Designing an antibody Fv against a Chryseobacterium NADPH-dependent FMN reductase

The starting design is an antibody Fv that sits on NADPH-dependent FMN reductase from Chryseobacterium, with VH against a helix and VL mostly over a neighbouring strand and loop. All structures and outcomes here come from computational prediction, not from measurement.

Target sequence: MYDDLSALPHFDTSLTDRDTPDEVLNIREKIEHSAGVLFSTPEYIFSIPSRLKNLLEWCVSTTVFSGKQVAVITASADGEKGHEELVMILKTLGATIEHQHQLLIKGIKGRFKDGLLENNTFARVSTLITDFESVVSHN

Starting design: VH: QVQLQQPGAELVKPGASVKLSCKASGYTSPAYLDHWVKQRPGHGLEWIGEIFLEYGYANYNEKIQKKATLTADKSSSTAFMQLSSLTSEDSAVYYCARFITPLGEYVWGAGTTVTVSS VL: DILLTQSPAILSVSPGERVSFSCRASQSVLYNLHWYQQRTNGSPRLLIKYASLLVSGIPSRFSGSGSGTDFTLSINSVESEDIANYYCQQDQDAPLTFGSGTKLEIK

Predicted starting complex, target first:
């Protein structure tokens, strides 16, 4: 699990292939050696968060996502545009994203009861995660 | 291959209860969700609810009158639906359907025909 | 609730014709839309999963397309065994919902 993208420096094209910051090299390596990558992200201003976009920009010059099994869960008030954007970017980077490994959770703040995710949303998320784990472990 | 076994028919009197079963045969590694669907004669398909076999948590269709209570026995891969306070409107075929991994597909039982008659 | 609207209610075609079934969702379901065939006295049979993925054992004359809110099931050359009701179903959000169905008749 990688959940603190604030440690990544802003993308710099002059550093993508040489003198690349250690934080960037570290996350590229983790992606490269993973069996699959699950993205869980909100939407900001009809797009993916800037820190997530920054991570993806650091990966453009690499093959870490080529043929990589990827799942995407977008959770926000709406999220359609951000979801579409993230899937498009990841496919452009060469990722494999199955239809069943995509989920859009609208109205995420209203899906918690007593601090716990409601059973319906938990069911949709758990089904996706279980199927994704089965697919990536079979490879 | 996975098959879901449901009893073929149940005849019950108005006001009574019946407990329907849905047992998987074959390998069913953690099939998290067993779904139940009602179909009255001449009508479409109506989702009743779902239950996690692993955890026993259930979700119900809040837009219809709750007649059902879902339970599960994880060790036997069996899901149960108890229907209570039965009326003639509850006469229907009741299907179970289960999402099976890594197949990534819903597998359906043949259904149980429940007839409520005096 | 996500309403699925199927049209038309009845399709009447000749053997060998191409036929298409329409399903519209009241809000986006991404690809979480599935198609079923139900013959008289039969249980639902999954044909197409996740909008367009053909289920193993289903004849290749069946196909599905669409995403978001508009979905189509197609049979490229209808056979007499295809007489049935056809339903779409979404599992994007609970309650899970089905369309009202389209009955396929052969002239």

Numbering is sequential along each chain. Binder residues carry VH or VL, and unprefixed residues are the target's. VH E50 forms a salt bridge with R124, while VH F52, VH F99 and VH T101 line the helix from F122 to D131. VL L30 lies against H83 and Q102 to L104, VL Y31 and VL Y50 meet H99, and VL D93 pairs with R111. Each round mutates the working design, the best so far.

In round 1, the binder with VL Y50F and VL S52D is a weaker predicted hit than the starting design. In CDR-L2, VL F50 still rests on H99 and Q100 but loses its backbone hydrogen bond to H99, and VL D52 finds no lasting partner. VH N59 also lets go of N119. Neither mutation can be blamed alone.

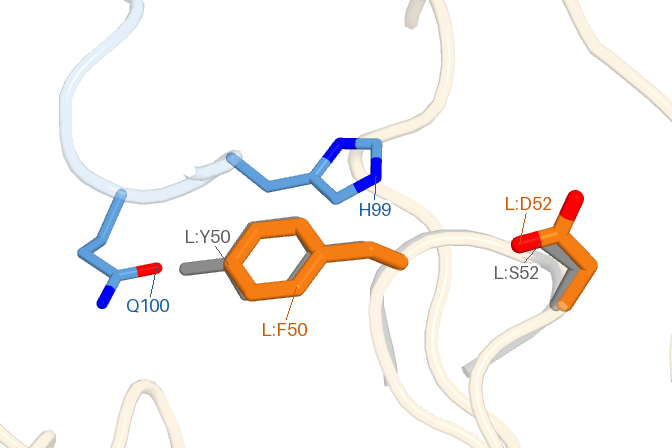
VL Y50F and VL S52D near H99 and Q100, with the old binder overlaid on the new pose, old side chains gray, new ones orange and target residues blue. Only one of the repeated predictions is pictured each time, with dashes for its possible hydrogen bonds; a bond that most other predictions lack is treated as absent in the text.

In round 2, VL Y31S reduces predicted binding. The CDR-L1 tyrosine lies against H99 and Q102, whereas serine only grazes H99, and neighbouring VL L30 loses H83 and Q102. Serine is probably too small to replace the ring's surface, and the tyrosine stays.

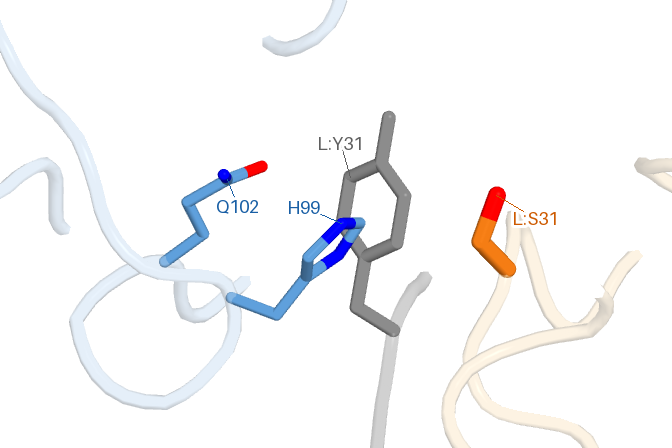
VL Y31S beside H99 and Q102.

Round 3 makes VL L53K, and the computed effect is favorable for binding. This CDR-L2 leucine hardly reaches H99 and Q100. Lysine, longer and positively charged, forms a salt bridge with E98 and a hydrogen bond to Q100, which likely explains the gain. It joins the working design.

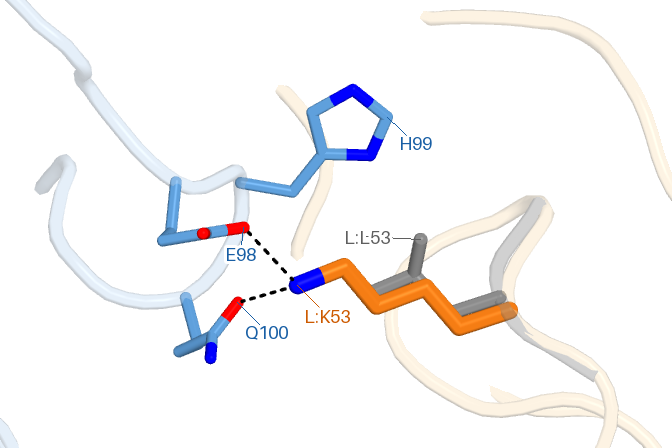
VL L53K with E98, H99 and Q100.

In round 4, the binder with VH F52D and VH T101S is modelled as a weaker hit than the working design. In CDR-H2, aspartate gives up the ring's packing on F122, A123 and S126. In CDR-H3, serine keeps D131, loses T130 and adds a backbone hydrogen bond to Q100. The missing aromatic surface is a plausible cause, though the mutations are not tested apart.

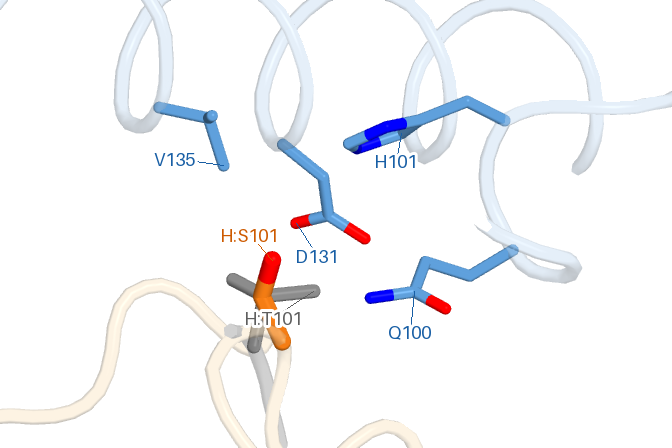
VH T101S with Q100, H101, D131 and V135, the old binder overlaid on the new pose.

In round 5, VH N59S with VL A94P leaves predicted binding about the same. The shorter CDR-H2 serine loses the asparagine's hydrogen bonds to N119 and N120, while the CDR-L3 proline keeps N120 and adds packing on R124. Loss and gain may cancel, and neither mutation is kept.

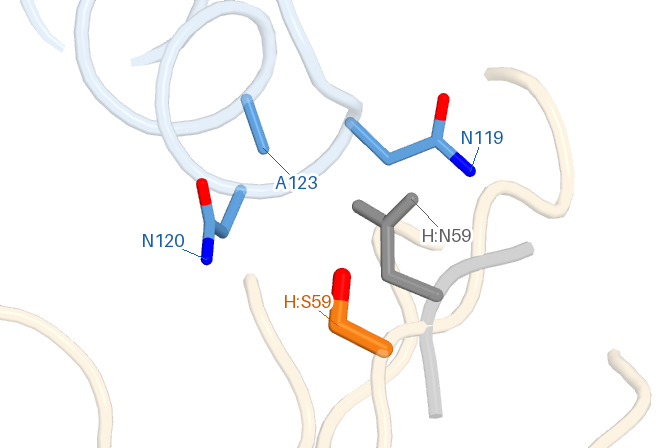
VH N59S beside N119, N120 and A123.

Round 6 pairs VH L33M with VL Y31D, and the modelled effect is unfavorable. Methionine in CDR-H1 stays marginal to the interface, like the leucine. VL D31 hydrogen bonds to H99 but gives up the ring's packing on H99 and Q102, and the pose shifts. Together with round 2, this suggests that a small polar residue is a poor substitute for that tyrosine.

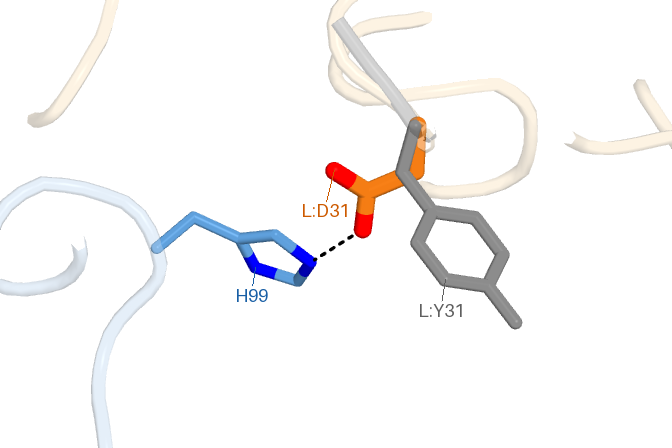
VL Y31D beside H99, the old binder overlaid on the new pose.

In round 7, the binder with VH P102G and VL A94G is a stronger predicted hit than the working design. In CDR-H3, proline's contact with H138 gives way to a backbone hydrogen bond to D131, plausibly because glycine is flexible and has the amide hydrogen that proline lacks. VL G94 only brushes N120, where alanine packed. Both are carried forward, with their shares of the gain unresolved.

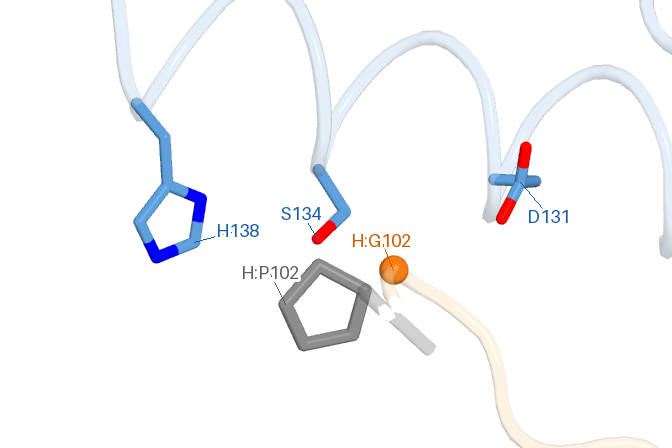
VH P102G with D131, S134 and H138.

In round 8, VH G104Y with VL Y31S sharply reduces predicted binding. The variant cannot be placed reliably, so its contacts offer no explanation. The serine is already unfavorable alone, and a tyrosine may crowd the CDR-H3 site where glycine lay just within reach of D131.

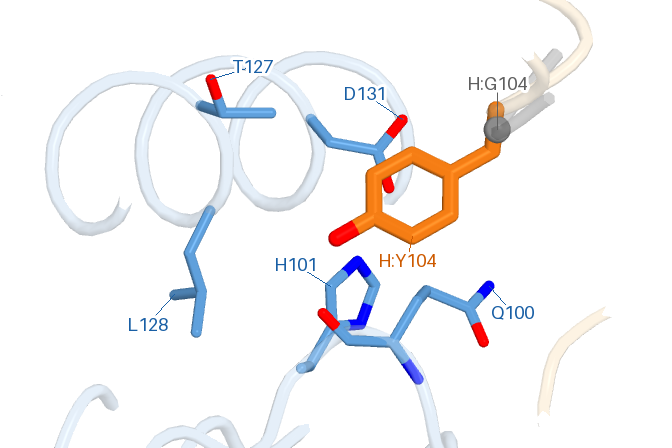
VH G104Y overlaid on the earlier design's pose, with Q100, H101, T127, L128 and D131.

Round 9 makes VH Y32F and VL S28D, and the computed effect is about neutral. VH Y32 in CDR-H1 scarcely meets T130, and phenylalanine holds no contact. In CDR-L1, aspartate packs on E80 and L104 more closely than serine does, but repulsion from E80 may offset that. The working design is unchanged.

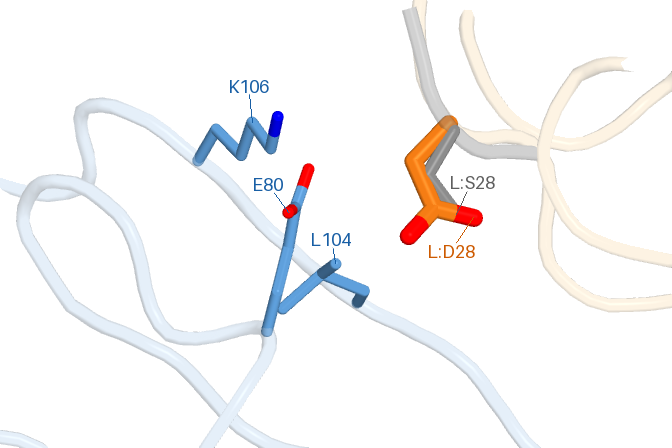
VL S28D with E80, L104 and K106.

In round 10, the binder with VH F99Y and VL G94A is expected to be a weaker hit than the working design. The CDR-H3 tyrosine keeps T127 and adds packing and a hydrogen bond to D131, and alanine regains N120. These local gains do not explain the decline. Elsewhere, VH F52 loses F122 and VL L30 loses H83 and Q102.

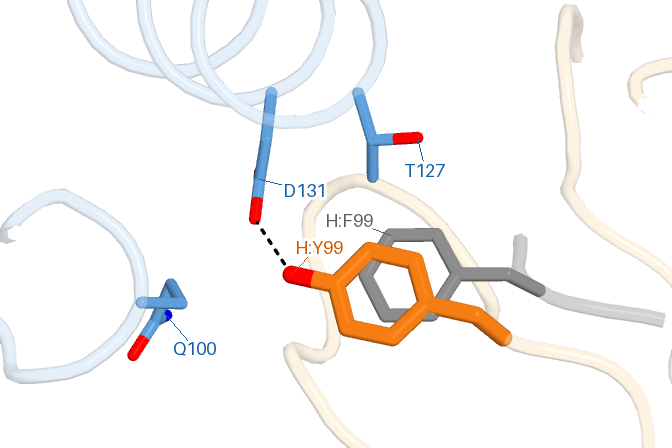
VH F99Y with Q100, T127 and D131.

In round 11, VL L96P lowers modelled binding. The CDR-L3 leucine only skims R124, so little direct contact is lost, but VL L30 comes away from H83, Q102 and L103. Proline restricts the backbone and may act indirectly by reshaping the loop.

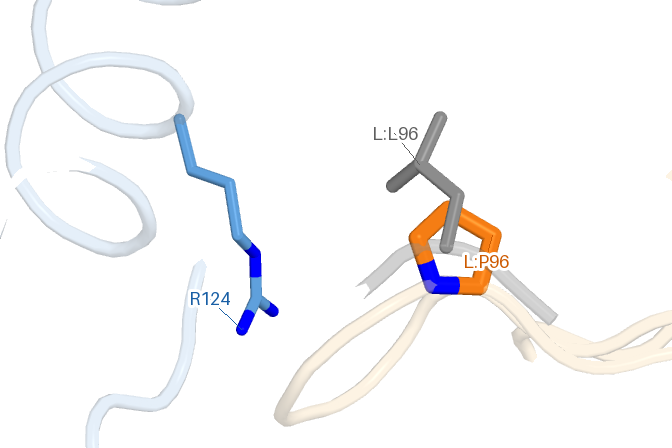
VL L96P near R124.

Round 12 combines VH G104K and VL L30W, and the predicted effect is unfavorable. The lysine finds no stable partner, despite the nearby D131. Tryptophan keeps H83 and L104 but trades Q102 and L103 for E80 and E84, while VH loses packing on F122, T127 and T130. The large ring may fit this site less well than leucine.

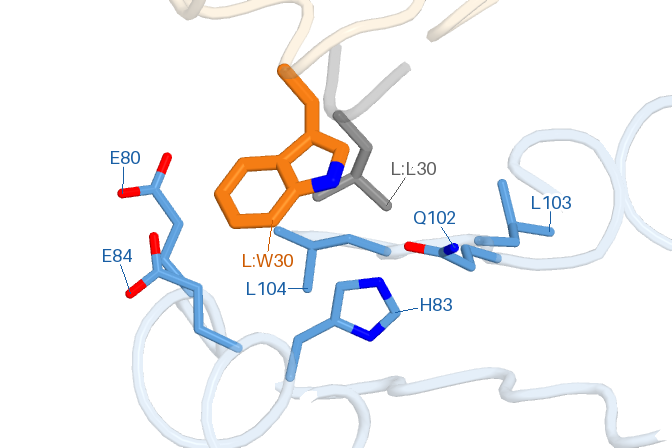
VL L30W with E80, H83, E84, Q102, L103 and L104.

In round 13, the binder with VL K53L and VL G94A is a weaker computed hit than the working design. Leucine forfeits the salt bridge to E98 and the hydrogen bond to Q100, while alanine again packs on N120. This agrees with round 3, although the alanine may share the cost.

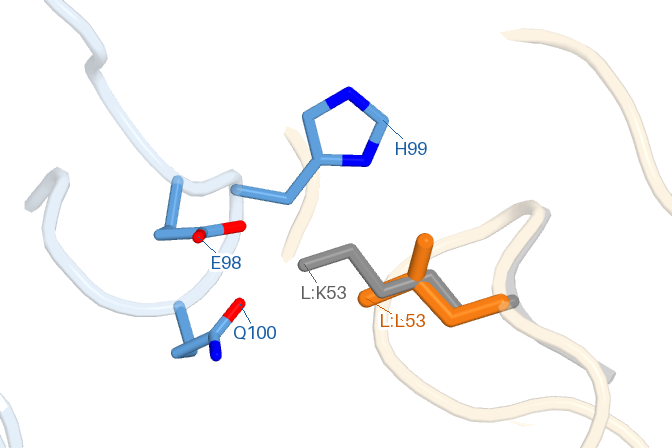
VL K53L with E98, H99 and Q100.

In round 14, VH N59L with VL Q92W greatly reduces predicted binding. Asparagine hydrogen bonds to the backbone of N119, and the CDR-L3 glutamine to that of L104. Their replacements still touch N120 and L104 but make neither bond, and VL L30 loses much of its packing. Hydrophobic bulk seems a poor exchange for polar contact at one or both sites.

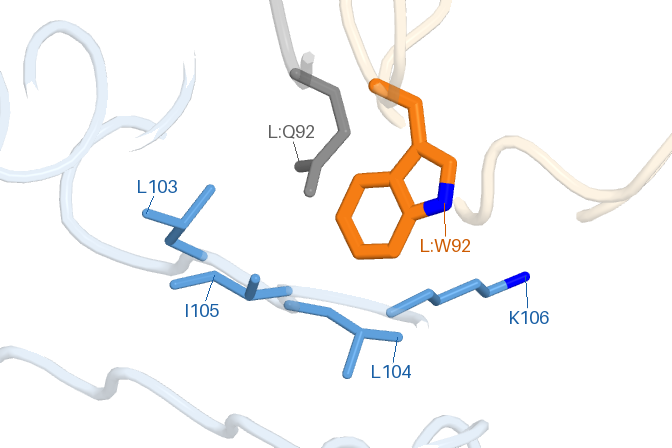
VL Q92W with L103, L104, I105 and K106.

Round 15 makes VH G102L and VL L30I, and the modelled effect is strongly unfavorable. VH L102 keeps the backbone bond to D131, but VL I30 retains only L104, and the salt bridge from VH E50 to R124 disappears. Isoleucine's branching near the backbone or the added bulk in CDR-H3 could be responsible.

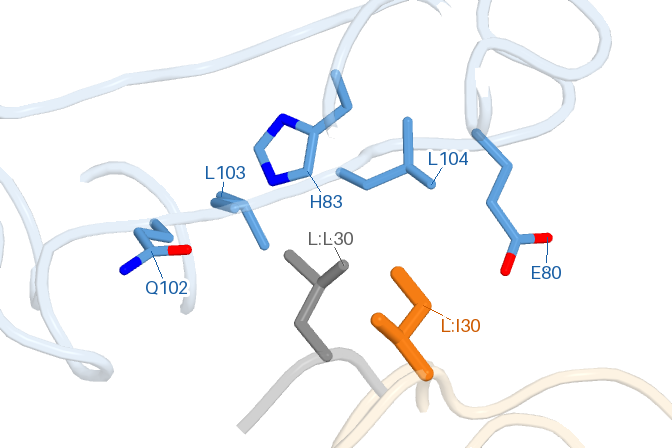
VL L30I with E80, H83, Q102, L103 and L104.

In round 16, the binder with VH Y32D and VH F99Y is a stronger predicted hit than the working design, and both mutations are kept. VH Y99 again adds a hydrogen bond and packing at D131, and VH L33 and VH F52 now reach T127. VH D32 has no lasting contact. The contrast with round 10 suggests that VL G94A is costly there, that the aspartate helps indirectly here, or both.

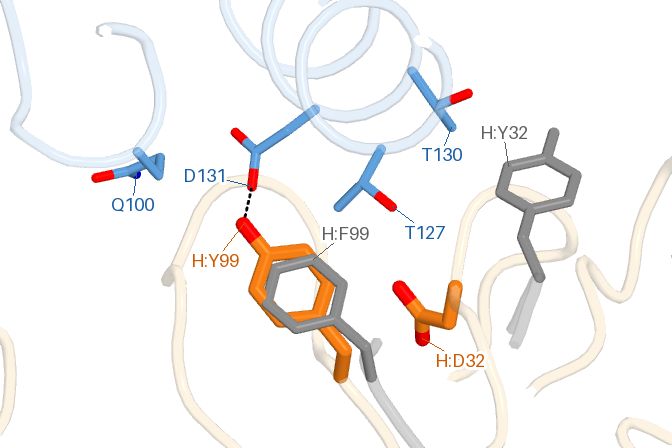
VH F99Y and VH Y32D with Q100, T127, T130 and D131.

The round 16 design is the best overall and is predicted to bind far better than the start. It carries VH Y32D, VH F99Y, VH P102G, VL L53K and VL A94G.

Final design: VH: QVQLQQPGAELVKPGASVKLSCKASGYTSPADLDHWVKQRPGHGLEWIGEIFLEYGYANYNEKIQKKATLTADKSSSTAFMQLSSLTSEDSAVYYCARYITGLGEYVWGAGTTVTVSS VL: DILLTQSPAILSVSPGERVSFSCRASQSVLYNLHWYQQRTNGSPRLLIKYASKLVSGIPSRFSGSGSGTDFTLSINSVESEDIANYYCQQDQDGPLTFGSGTKLEIK

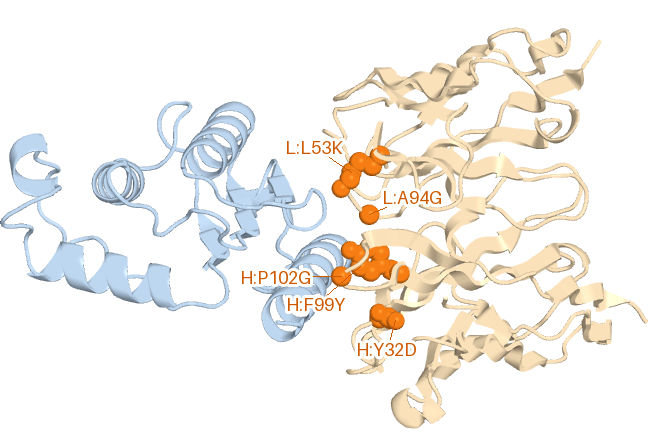
The final complex, with the target pale blue, the binder pale orange and side chains that differ from the start as orange spheres.

The predictions favor a binder that matches this target's charges, with VL K53 at E98, VH E50 at R124 and VL D93 at R111. Of these, only the lysine is tested directly. Along the helix from A123 to D131 they favor aromatic rings at VH F52 and VH Y99, and a glycine at VH 102 whose backbone can reach D131. Over the strand and loop they favor leucine at VL 30 and tyrosines at VL 31 and VL 50. Glutamine at VL 92 and glycine at VL 94 supply hydrogen bonds to L104 and N120 in the final model.

The predictions disfavor small polar residues at VL 31 and proline at VL 96. On the less certain evidence of paired mutations, they also disfavor aspartate at VH 52, large side chains at VH 104, tryptophan or isoleucine at VL 30, and hydrophobic replacements for VH N59 and VL Q92.